User: How does a nanobody grip a surface made largely of strands, where greasy side chains lie among charges of both signs? My target is small nuclear ribonucleoprotein G from flowering plants (Mesangiospermae).

Target: MSRSGQPPDLKKYMDKKLQIKLNANRMVVGTLRGFDQFMNLVVDNTVEVNGDEKTDIGMVVLRGNSVVTVEALEPVNRAQ

Starting nanobody: QVQLVESGGGLVQAGGSLRLSCAASGYTSSIVVMGWYRQAPGKERELVAGILLESDTSYYADSVKGRFTISRDNAKNTVYLQMNSLKPEDTAVYYCAAVLDIRFTAAYWGQGTQVTVSS

This is the structural model for those sequences.
Amino acid sequence: MSRSGQPPDLKKYMDKKLQIKLNANRMVVGTLRGFDQFMNLVVDNTVEVNGDEKTDIGMVVLRGNSVVTVEALEPVNRAQ
Amino acid sequence: QVQLVESGGGLVQAGGSLRLSCAASGYTSSIVVMGWYRQAPGKERELVAGILLESDTSYYADSVKGRFTISRDNAKNTVYLQMNSLKPEDTAVYYCAAVLDIRFTAAYWGQGTQVTVSS
């Protein structure tokens, strides 16, 4: 996430497969199901990626203070 | 250990309403998210609604926005799903889920309750 910019609008990422970089250079891939104003993320079908190793970790909550970047891996939705 | 028990499912005509309940027991103080998912035969499980308990923030699938409302009863560790204006496409088994405040801990799931919406 940008330190100096506007907070990202996570609504467009709902139900999209995301690549999420966490602190300590960890990374997960999963589908965004929910979020709050503190940037806590509810992610499902989540895979933790460590080099070539992938571990299925299911549905998790990622704490906002651990999230470094969020990137969509598929086209984002526009408002319906 | 967390146990989730759903109730309130049934058969209802299109346009009707149902209210689902999910009561949590066990180590409920560690739960940070509760929510509802559904699965129709031959389809993948999909989000319906959820609530982040610390911020009291609700979120919904687009297909149910404006029709369904998630709420909670603080005293009973229970969440509810009020389902209004039901459509045949809402027919599914509805599952309650809970996520604990432990990084990468597997979610807990209920056994599910059937909702059938007839035309």

Expert: It has to cover the nonpolar patches while giving buried polar groups suitable partners. All structures and binding effects here are computed predictions, not experimental findings. Numbering runs sequentially along each chain, without an antibody scheme. Each mutant is compared with the parent sequence, meaning the best design so far.

User: What's S55Y, in the binder's CDR2, likely to do to binding?

Expert: Likely diminish it. S55 hydrogen-bonds to target D36 and rests against both D36 and F38. Tyrosine keeps only the F38 contact, probably because its hydroxyl sits too far out to replace serine's. S55 stays.

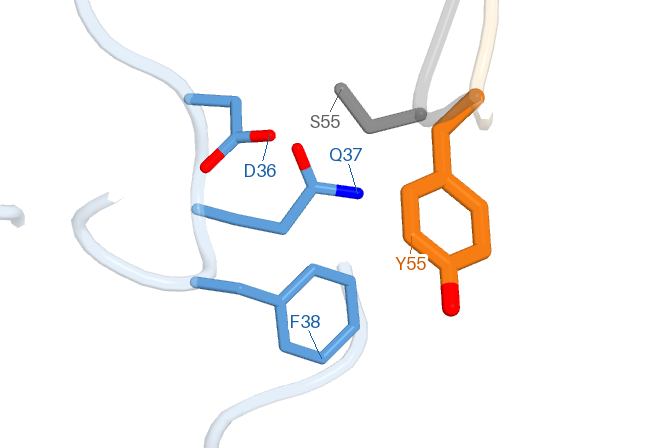
S55Y near target D36, Q37 and F38, with the old side chain gray, the new one orange and target residues blue. Each close-up shows one of several predicted models, with close polar atoms joined by dashes; only those that persist from model to model count as bonds in the text.

User: Is this binder improved by L100G+R103E+F104R in CDR3?

Expert: It appears not; predicted binding is about the same. Binder R103 sits near the like-charged target R26, and glutamate turns that into a salt bridge. G100 gains a backbone hydrogen bond to target V61, and the binder's D101 and I102 also gain contacts. But arginine at 104 abandons phenylalanine's packing against target E48, I57 and V60. Gains and losses may cancel, and the parent sequence stands.

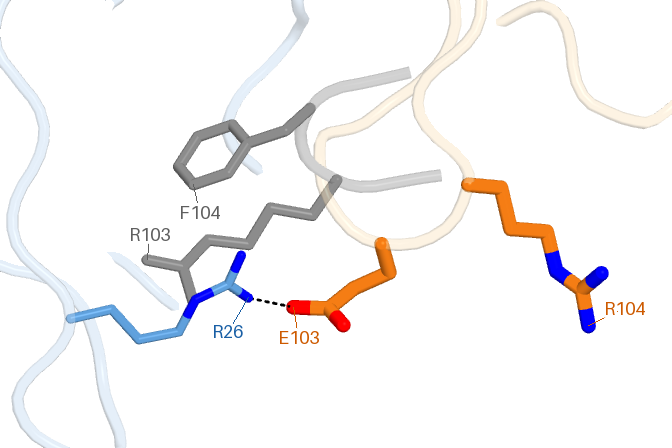
F104R and R103E near target R26, with the old binder laid onto the new pose.

User: Is binding better after Y59K+F104D, or not?

Expert: Not. It's predicted to be far worse, with no reliable docking arrangement. In the parent sequence, CDR2's Y59 lies over target R33, G34 and V42, while F104 covers a partly greasy patch. Both rings give way to charges that could face their own kind: lysine near target R33, aspartate near target E48. Either could be responsible.

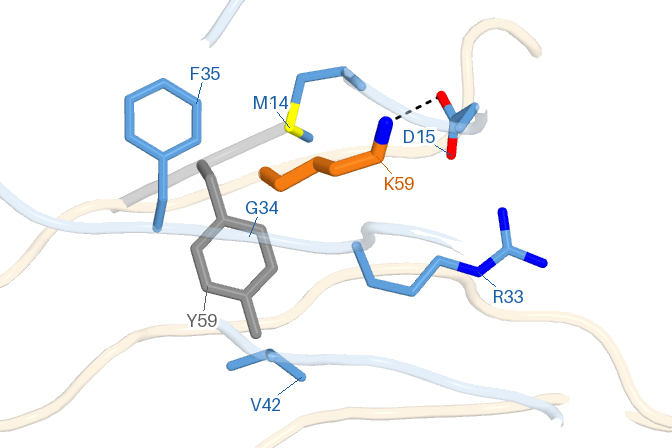
Y59K with target M14, D15, R33, G34, F35 and V42.

User: Should I prioritize S55Q+T57S when choosing which binders to make?

Expert: No, deprioritize it; expected binding falls sharply, and the complex cannot be placed with confidence. Both original CDR2 residues touch target D36. Glutamine may be too long to reproduce the S55 hydrogen bond, while serine at 57 lacks threonine's methyl group. Their effects can't be separated here.

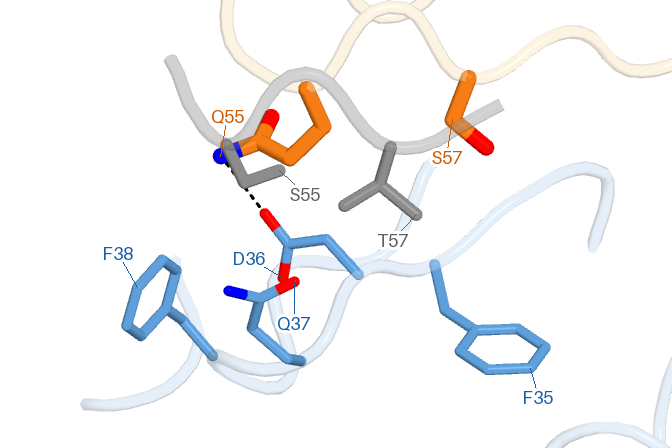
S55Q and T57S beside target F35, D36, Q37 and F38.

User: My supervisor wants this checked: is the S55H version a better binder than the parent sequence?

Expert: No, it's predicted to be a poorer binder. Like tyrosine, histidine touches target F38 but loses the hydrogen bond and packing with D36. Being able to donate a hydrogen bond is apparently insufficient when the donor sits on a bulky ring.

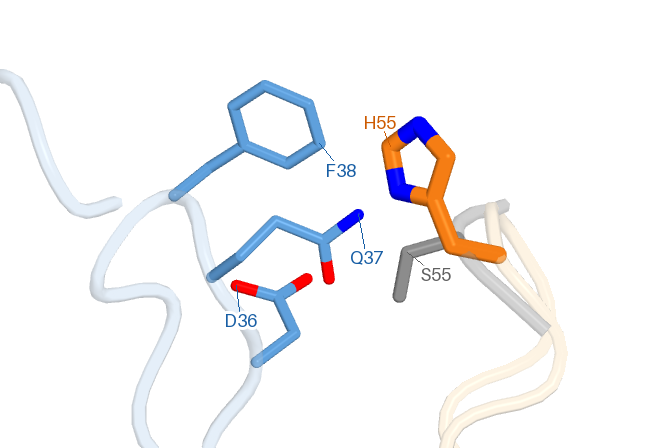
S55H with target D36, Q37 and F38.

User: What's S55D likely to do to binding?

Expert: Likely diminish it greatly, and no trustworthy pose emerges. Serine's hydroxyl can donate a hydrogen bond to target D36. Aspartate normally cannot, and it would bring a second negative charge close to that carboxylate, so repulsion plausibly adds to the loss.

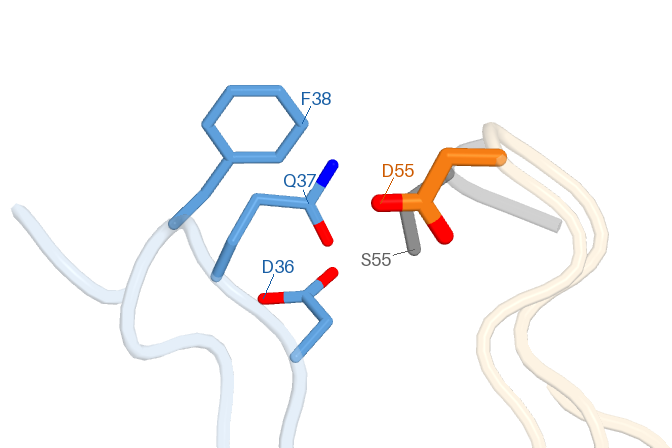
S55D laid onto the earlier design's pose, near target D36, Q37 and F38.

User: Is this binder improved by R103L+A106G?

Expert: It appears so; predicted binding rises. Leucine removes the positive charge beside target R26 and only grazes R26, V61 and L62. Binder A106 has no persistent contact, whereas glycine brushes target I57 and M59. With such light contacts, relief of repulsion or a more adaptable CDR3 may explain the gain, though neither change is tested alone. Both enter the parent sequence.

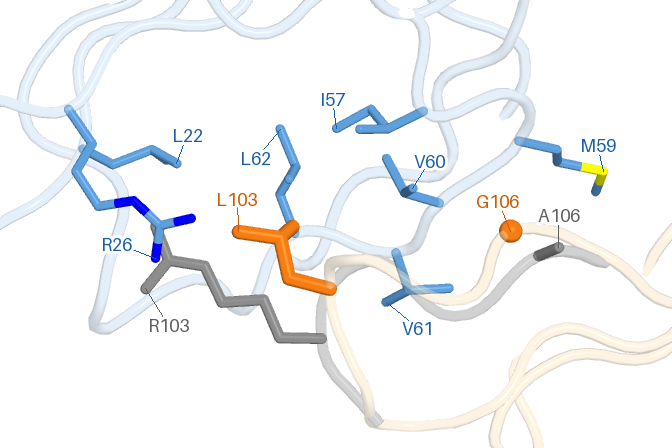
R103L and A106G among target L22, R26, I57, M59, V60, V61 and L62.

User: Is binding better after S55N, or not?

Expert: Not. It's computed to be much worse, and the binder finds no convincing placement. Asparagine is neutral and can donate hydrogen bonds, so charge alone can't explain this position's sensitivity. The space beside target D36 and F38 seems to suit serine's small size and short reach.

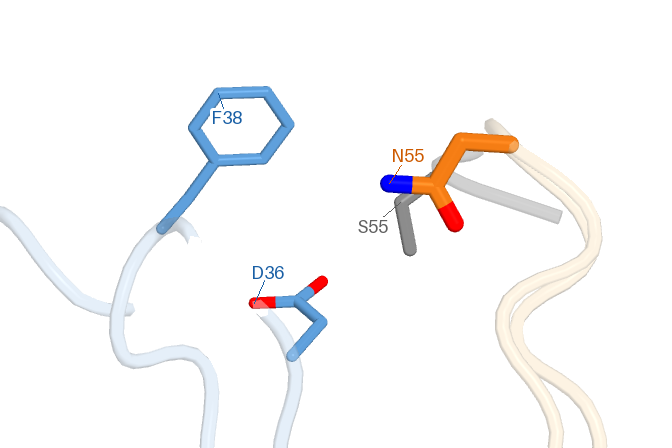
S55N laid onto the earlier design's pose, beside target D36 and F38.

User: Should I prioritize D101E+A107Y in CDR3?

Expert: No, deprioritize it; modelled binding falls. In the current parent sequence, D101 forms a salt bridge with target R63, which glutamate loses despite its identical charge. Tyrosine at 107 touches target G58 and M59 but gives up alanine's backbone hydrogen bond to M59. Binder V33 also loses target V42. The larger side chains may disturb the loop's fit.

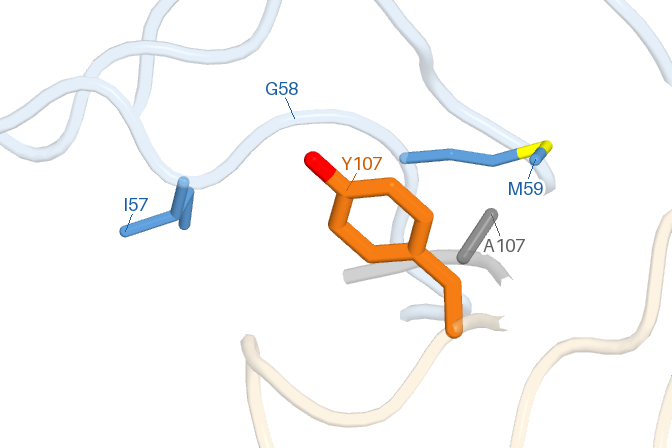
A107Y beside target I57, G58 and M59.

User: Is the L52S+Y59A+L103I version a better binder than the parent sequence?

Expert: No, it's expected to be far poorer, with no dependable pose. CDR2's L52 sits against target F35, D36 and V42, and binder Y59 covers the adjoining R33 and G34. Shrinking both probably strips away much of the packing there. L103I alters a residue with only faint contacts, though its share is unknown.

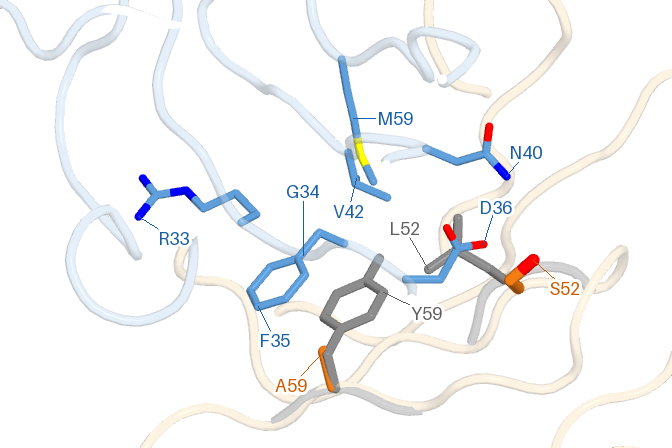
L52S and Y59A laid onto the earlier design's pose, near target R33, G34, F35, D36, N40 and V42.

User: What's L52I likely to do to binding?

Expert: Likely nothing much. Isoleucine meets the same target residues as leucine: F35, D36 and V42. Binder E54 gains a hydrogen bond to target N40, without a clear predicted benefit. The position seems to tolerate different branching at the same nonpolar size. The parent sequence keeps L52.

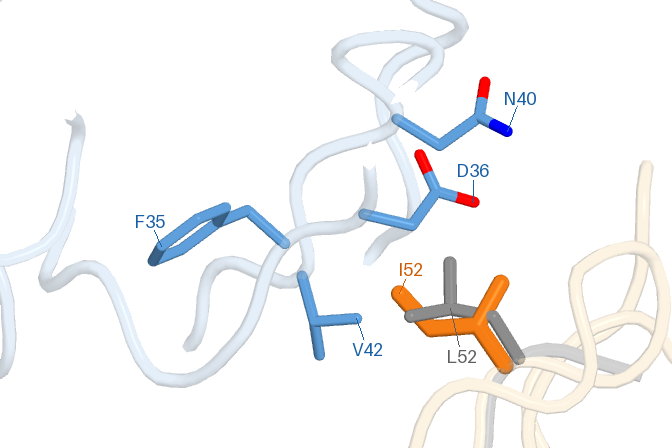
L52I against target F35, D36, N40 and V42.

User: Is this binder improved by A97M+F104Q?

Expert: It appears not; predicted binding worsens. At the base of CDR3, methionine makes fuller contact with target M59 than alanine does. However, F104 now leans on target R26 and I57, and glutamine only skims E48 and I57. Binder V33 and V99 also lose target V42 and V60, respectively. Either the missing ring or crowding from methionine could loosen the fit.

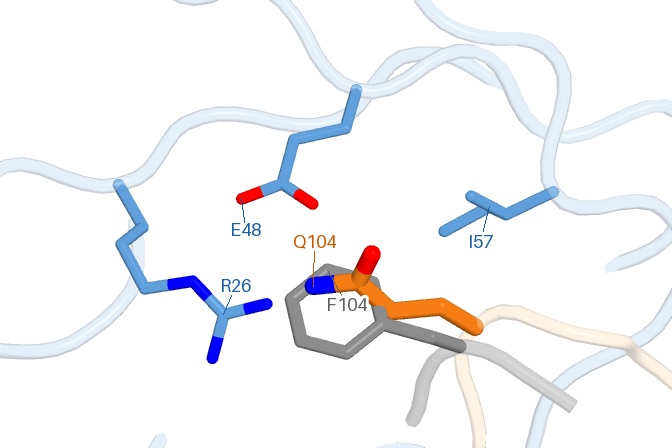
F104Q near target R26, E48 and I57.

User: Is binding better after L52I+Y59R+D101N, or not?

Expert: Not. The prediction is far worse and gives no credible pose. L52I alone is about neutral, so suspicion falls on the other changes. Arginine at 59 replaces a ring with a positive charge near target R33, and asparagine at 101 removes the charge that pairs with target R63.

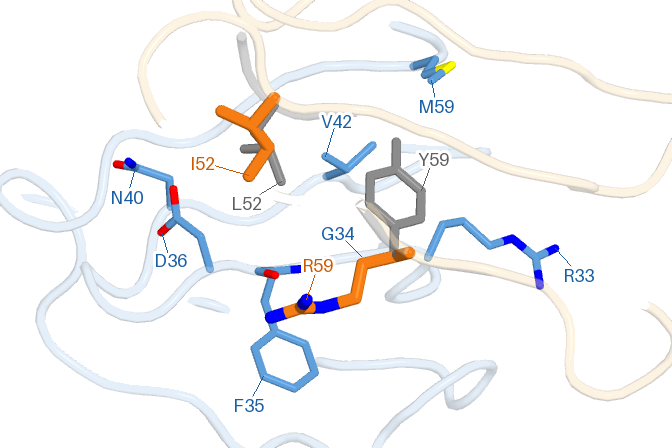
Y59R and L52I laid onto the earlier design's pose, near target R33, G34, F35, D36, N40 and V42.

User: Should I prioritize S55N+D101N?

Expert: No, deprioritize it; predicted binding drops steeply, and the docking is again uncertain. The changes replace the binder's partners for target D36 and R63. Since S55N alone already causes a large predicted loss, this mutant says little about D101N.

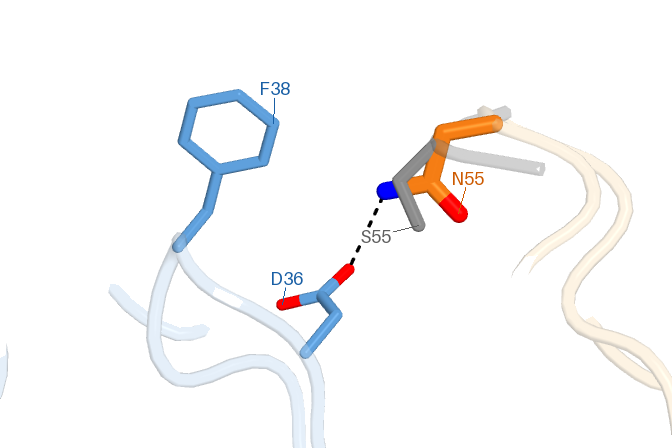
S55N near target D36 and F38.

User: Another check for my supervisor: is the L52F version a better binder than the parent sequence?

Expert: Yes, it's the better binder in the predictions. Phenylalanine keeps leucine's contacts with target F35, D36 and V42 and extends to G34 and N40. The broad ring probably fills this patch more completely than either leucine or isoleucine.

Other contacts shift too. Binder R45 gains a salt bridge to target D44 as binder Y37 loses its hydrogen bond there. In CDR3, L100 gains a backbone hydrogen bond to target V61, and I102 reaches target I57. Binder S55 packs less against target D36. F52 joins the parent sequence.

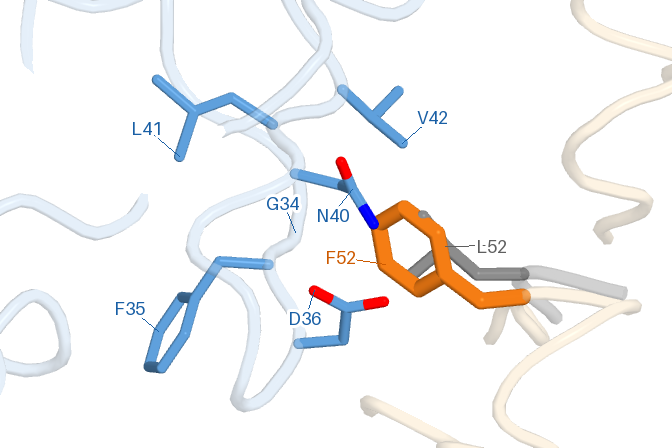
L52F against target G34, F35, D36, N40, L41 and V42.

User: What's Y59W+D101M likely to do to binding?

Expert: Likely diminish it greatly. Tryptophan retains the contacts with target R33 and G34, adding V42 and a hydrogen bond to the R33 backbone. Methionine still touches target R63 but cannot form a salt bridge. Binder L100 loses its backbone bond to target V61, and binder I102 and S55 lose packing. The missing charge pair may matter most, but the larger ring could also displace the binder.

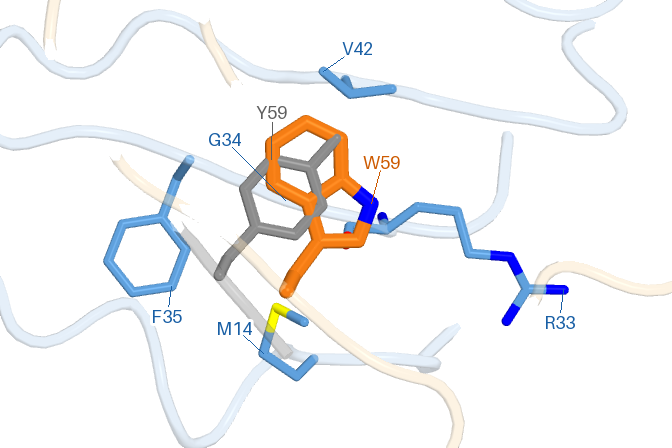
Y59W with target M14, R33, G34, F35 and V42.

User: Is this binder improved by Y59S?

Expert: It appears not; computed binding worsens markedly. Tyrosine lies across target R33 and G34, whereas serine scarcely reaches R33. The salt bridge from binder D101 to target R63 disappears too. This single change suggests that the ring steadies the wider interface, a job a hydroxyl alone cannot do.

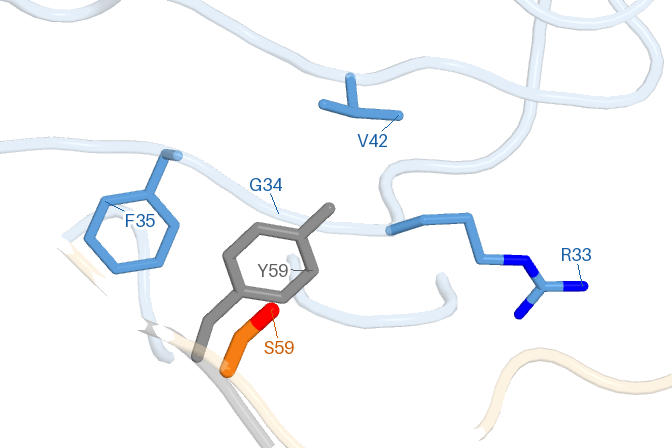
Y59S beside target R33, G34, F35 and V42.

User: Is binding better after F52L+V99A+L103R, or not?

Expert: Not. It's predicted to be far worse. Leucine at 52 gives up target G34 and N40, reversing an earlier gain. In CDR3, V99 spans target M59, V60 and V61, and alanine no longer reaches V61. Neither residue at 103 holds a steady contact here. Binder D101 also loses its salt bridge, and binder W109 leaves target M59. Thinner packing in both loops is a plausible cause.

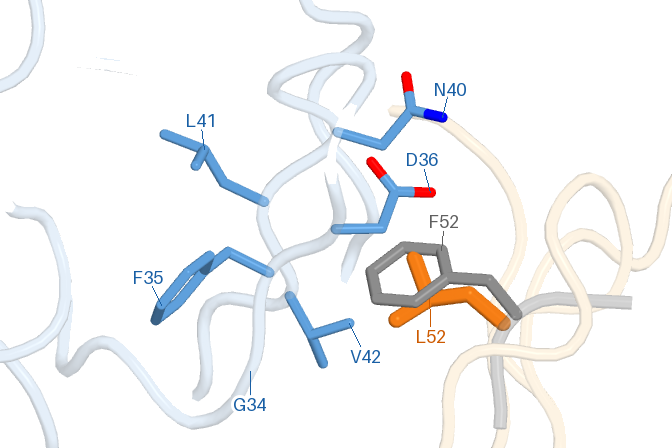
F52L with target G34, F35, D36, N40, L41 and V42.

User: Should I prioritize L103E+F104Y+T105R?

Expert: Yes, prioritize it; predicted binding rises. Glutamate at 103 forms a salt bridge with target R26, where leucine has no lasting contact. Binder T105 only brushes target I57 and V60, but arginine lies along I57 and pairs with target E48. At 104, neither ring contacts the target steadily.

Complementary charges probably drive the gain, although no change is isolated. E103 also forms its bridge in the earlier, neutral mutant, so that pair alone doesn't guarantee improvement. All three changes are kept.

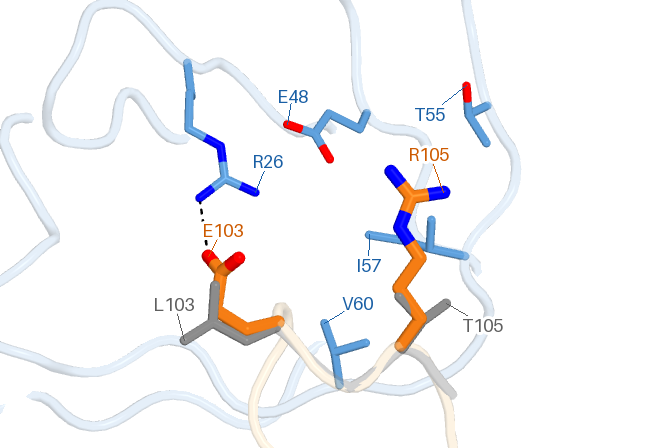
T105R and L103E near target R26, E48, T55, I57 and V60.

User: Which design is best overall, and what does this target want?

Expert: The best is that last mutant, which is predicted to bind far better than the start and has a confidently modelled interface. Its net changes are L52F+R103E+F104Y+T105R+A106G.

Final nanobody: QVQLVESGGGLVQAGGSLRLSCAASGYTSSIVVMGWYRQAPGKERELVAGIFLESDTSYYADSVKGRFTISRDNAKNTVYLQMNSLKPEDTAVYYCAAVLDIEYRGAYWGQGTQVTVSS

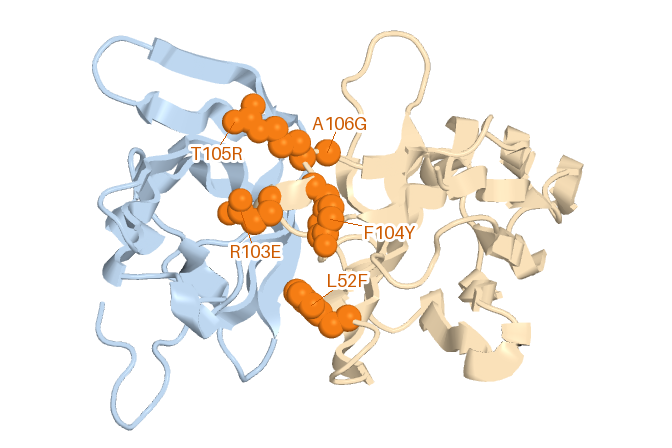
The whole final complex, with the target pale blue, the binder pale orange and side chains that differ from the start as orange spheres.

In CDR2, the predictions favor phenylalanine at 52 over target G34, F35, D36, N40 and V42, tyrosine at 59 across target R33 and G34, and a small serine at 55 hydrogen-bonding to target D36.

In CDR3, they favor nonpolar V99 and I102 against the target's stretch from I57 to L62, with backbone hydrogen bonds from binder L100 and I102 to target V61. Binder V32, V33, Y37 and W109 add packing that is never tested directly. Around this core they favor matched charges: binder D101 with target R63, E103 with target R26, and R105 with target E48, while framework R45 pairs with target D44.

The predictions argue against larger or acidic residues at binder position 55 and against shrinking 52 or 59. Less firmly, since these changes come in combinations, they discourage replacing D101, trimming V99, or placing a positive charge at 59 or 103, near the target's arginines.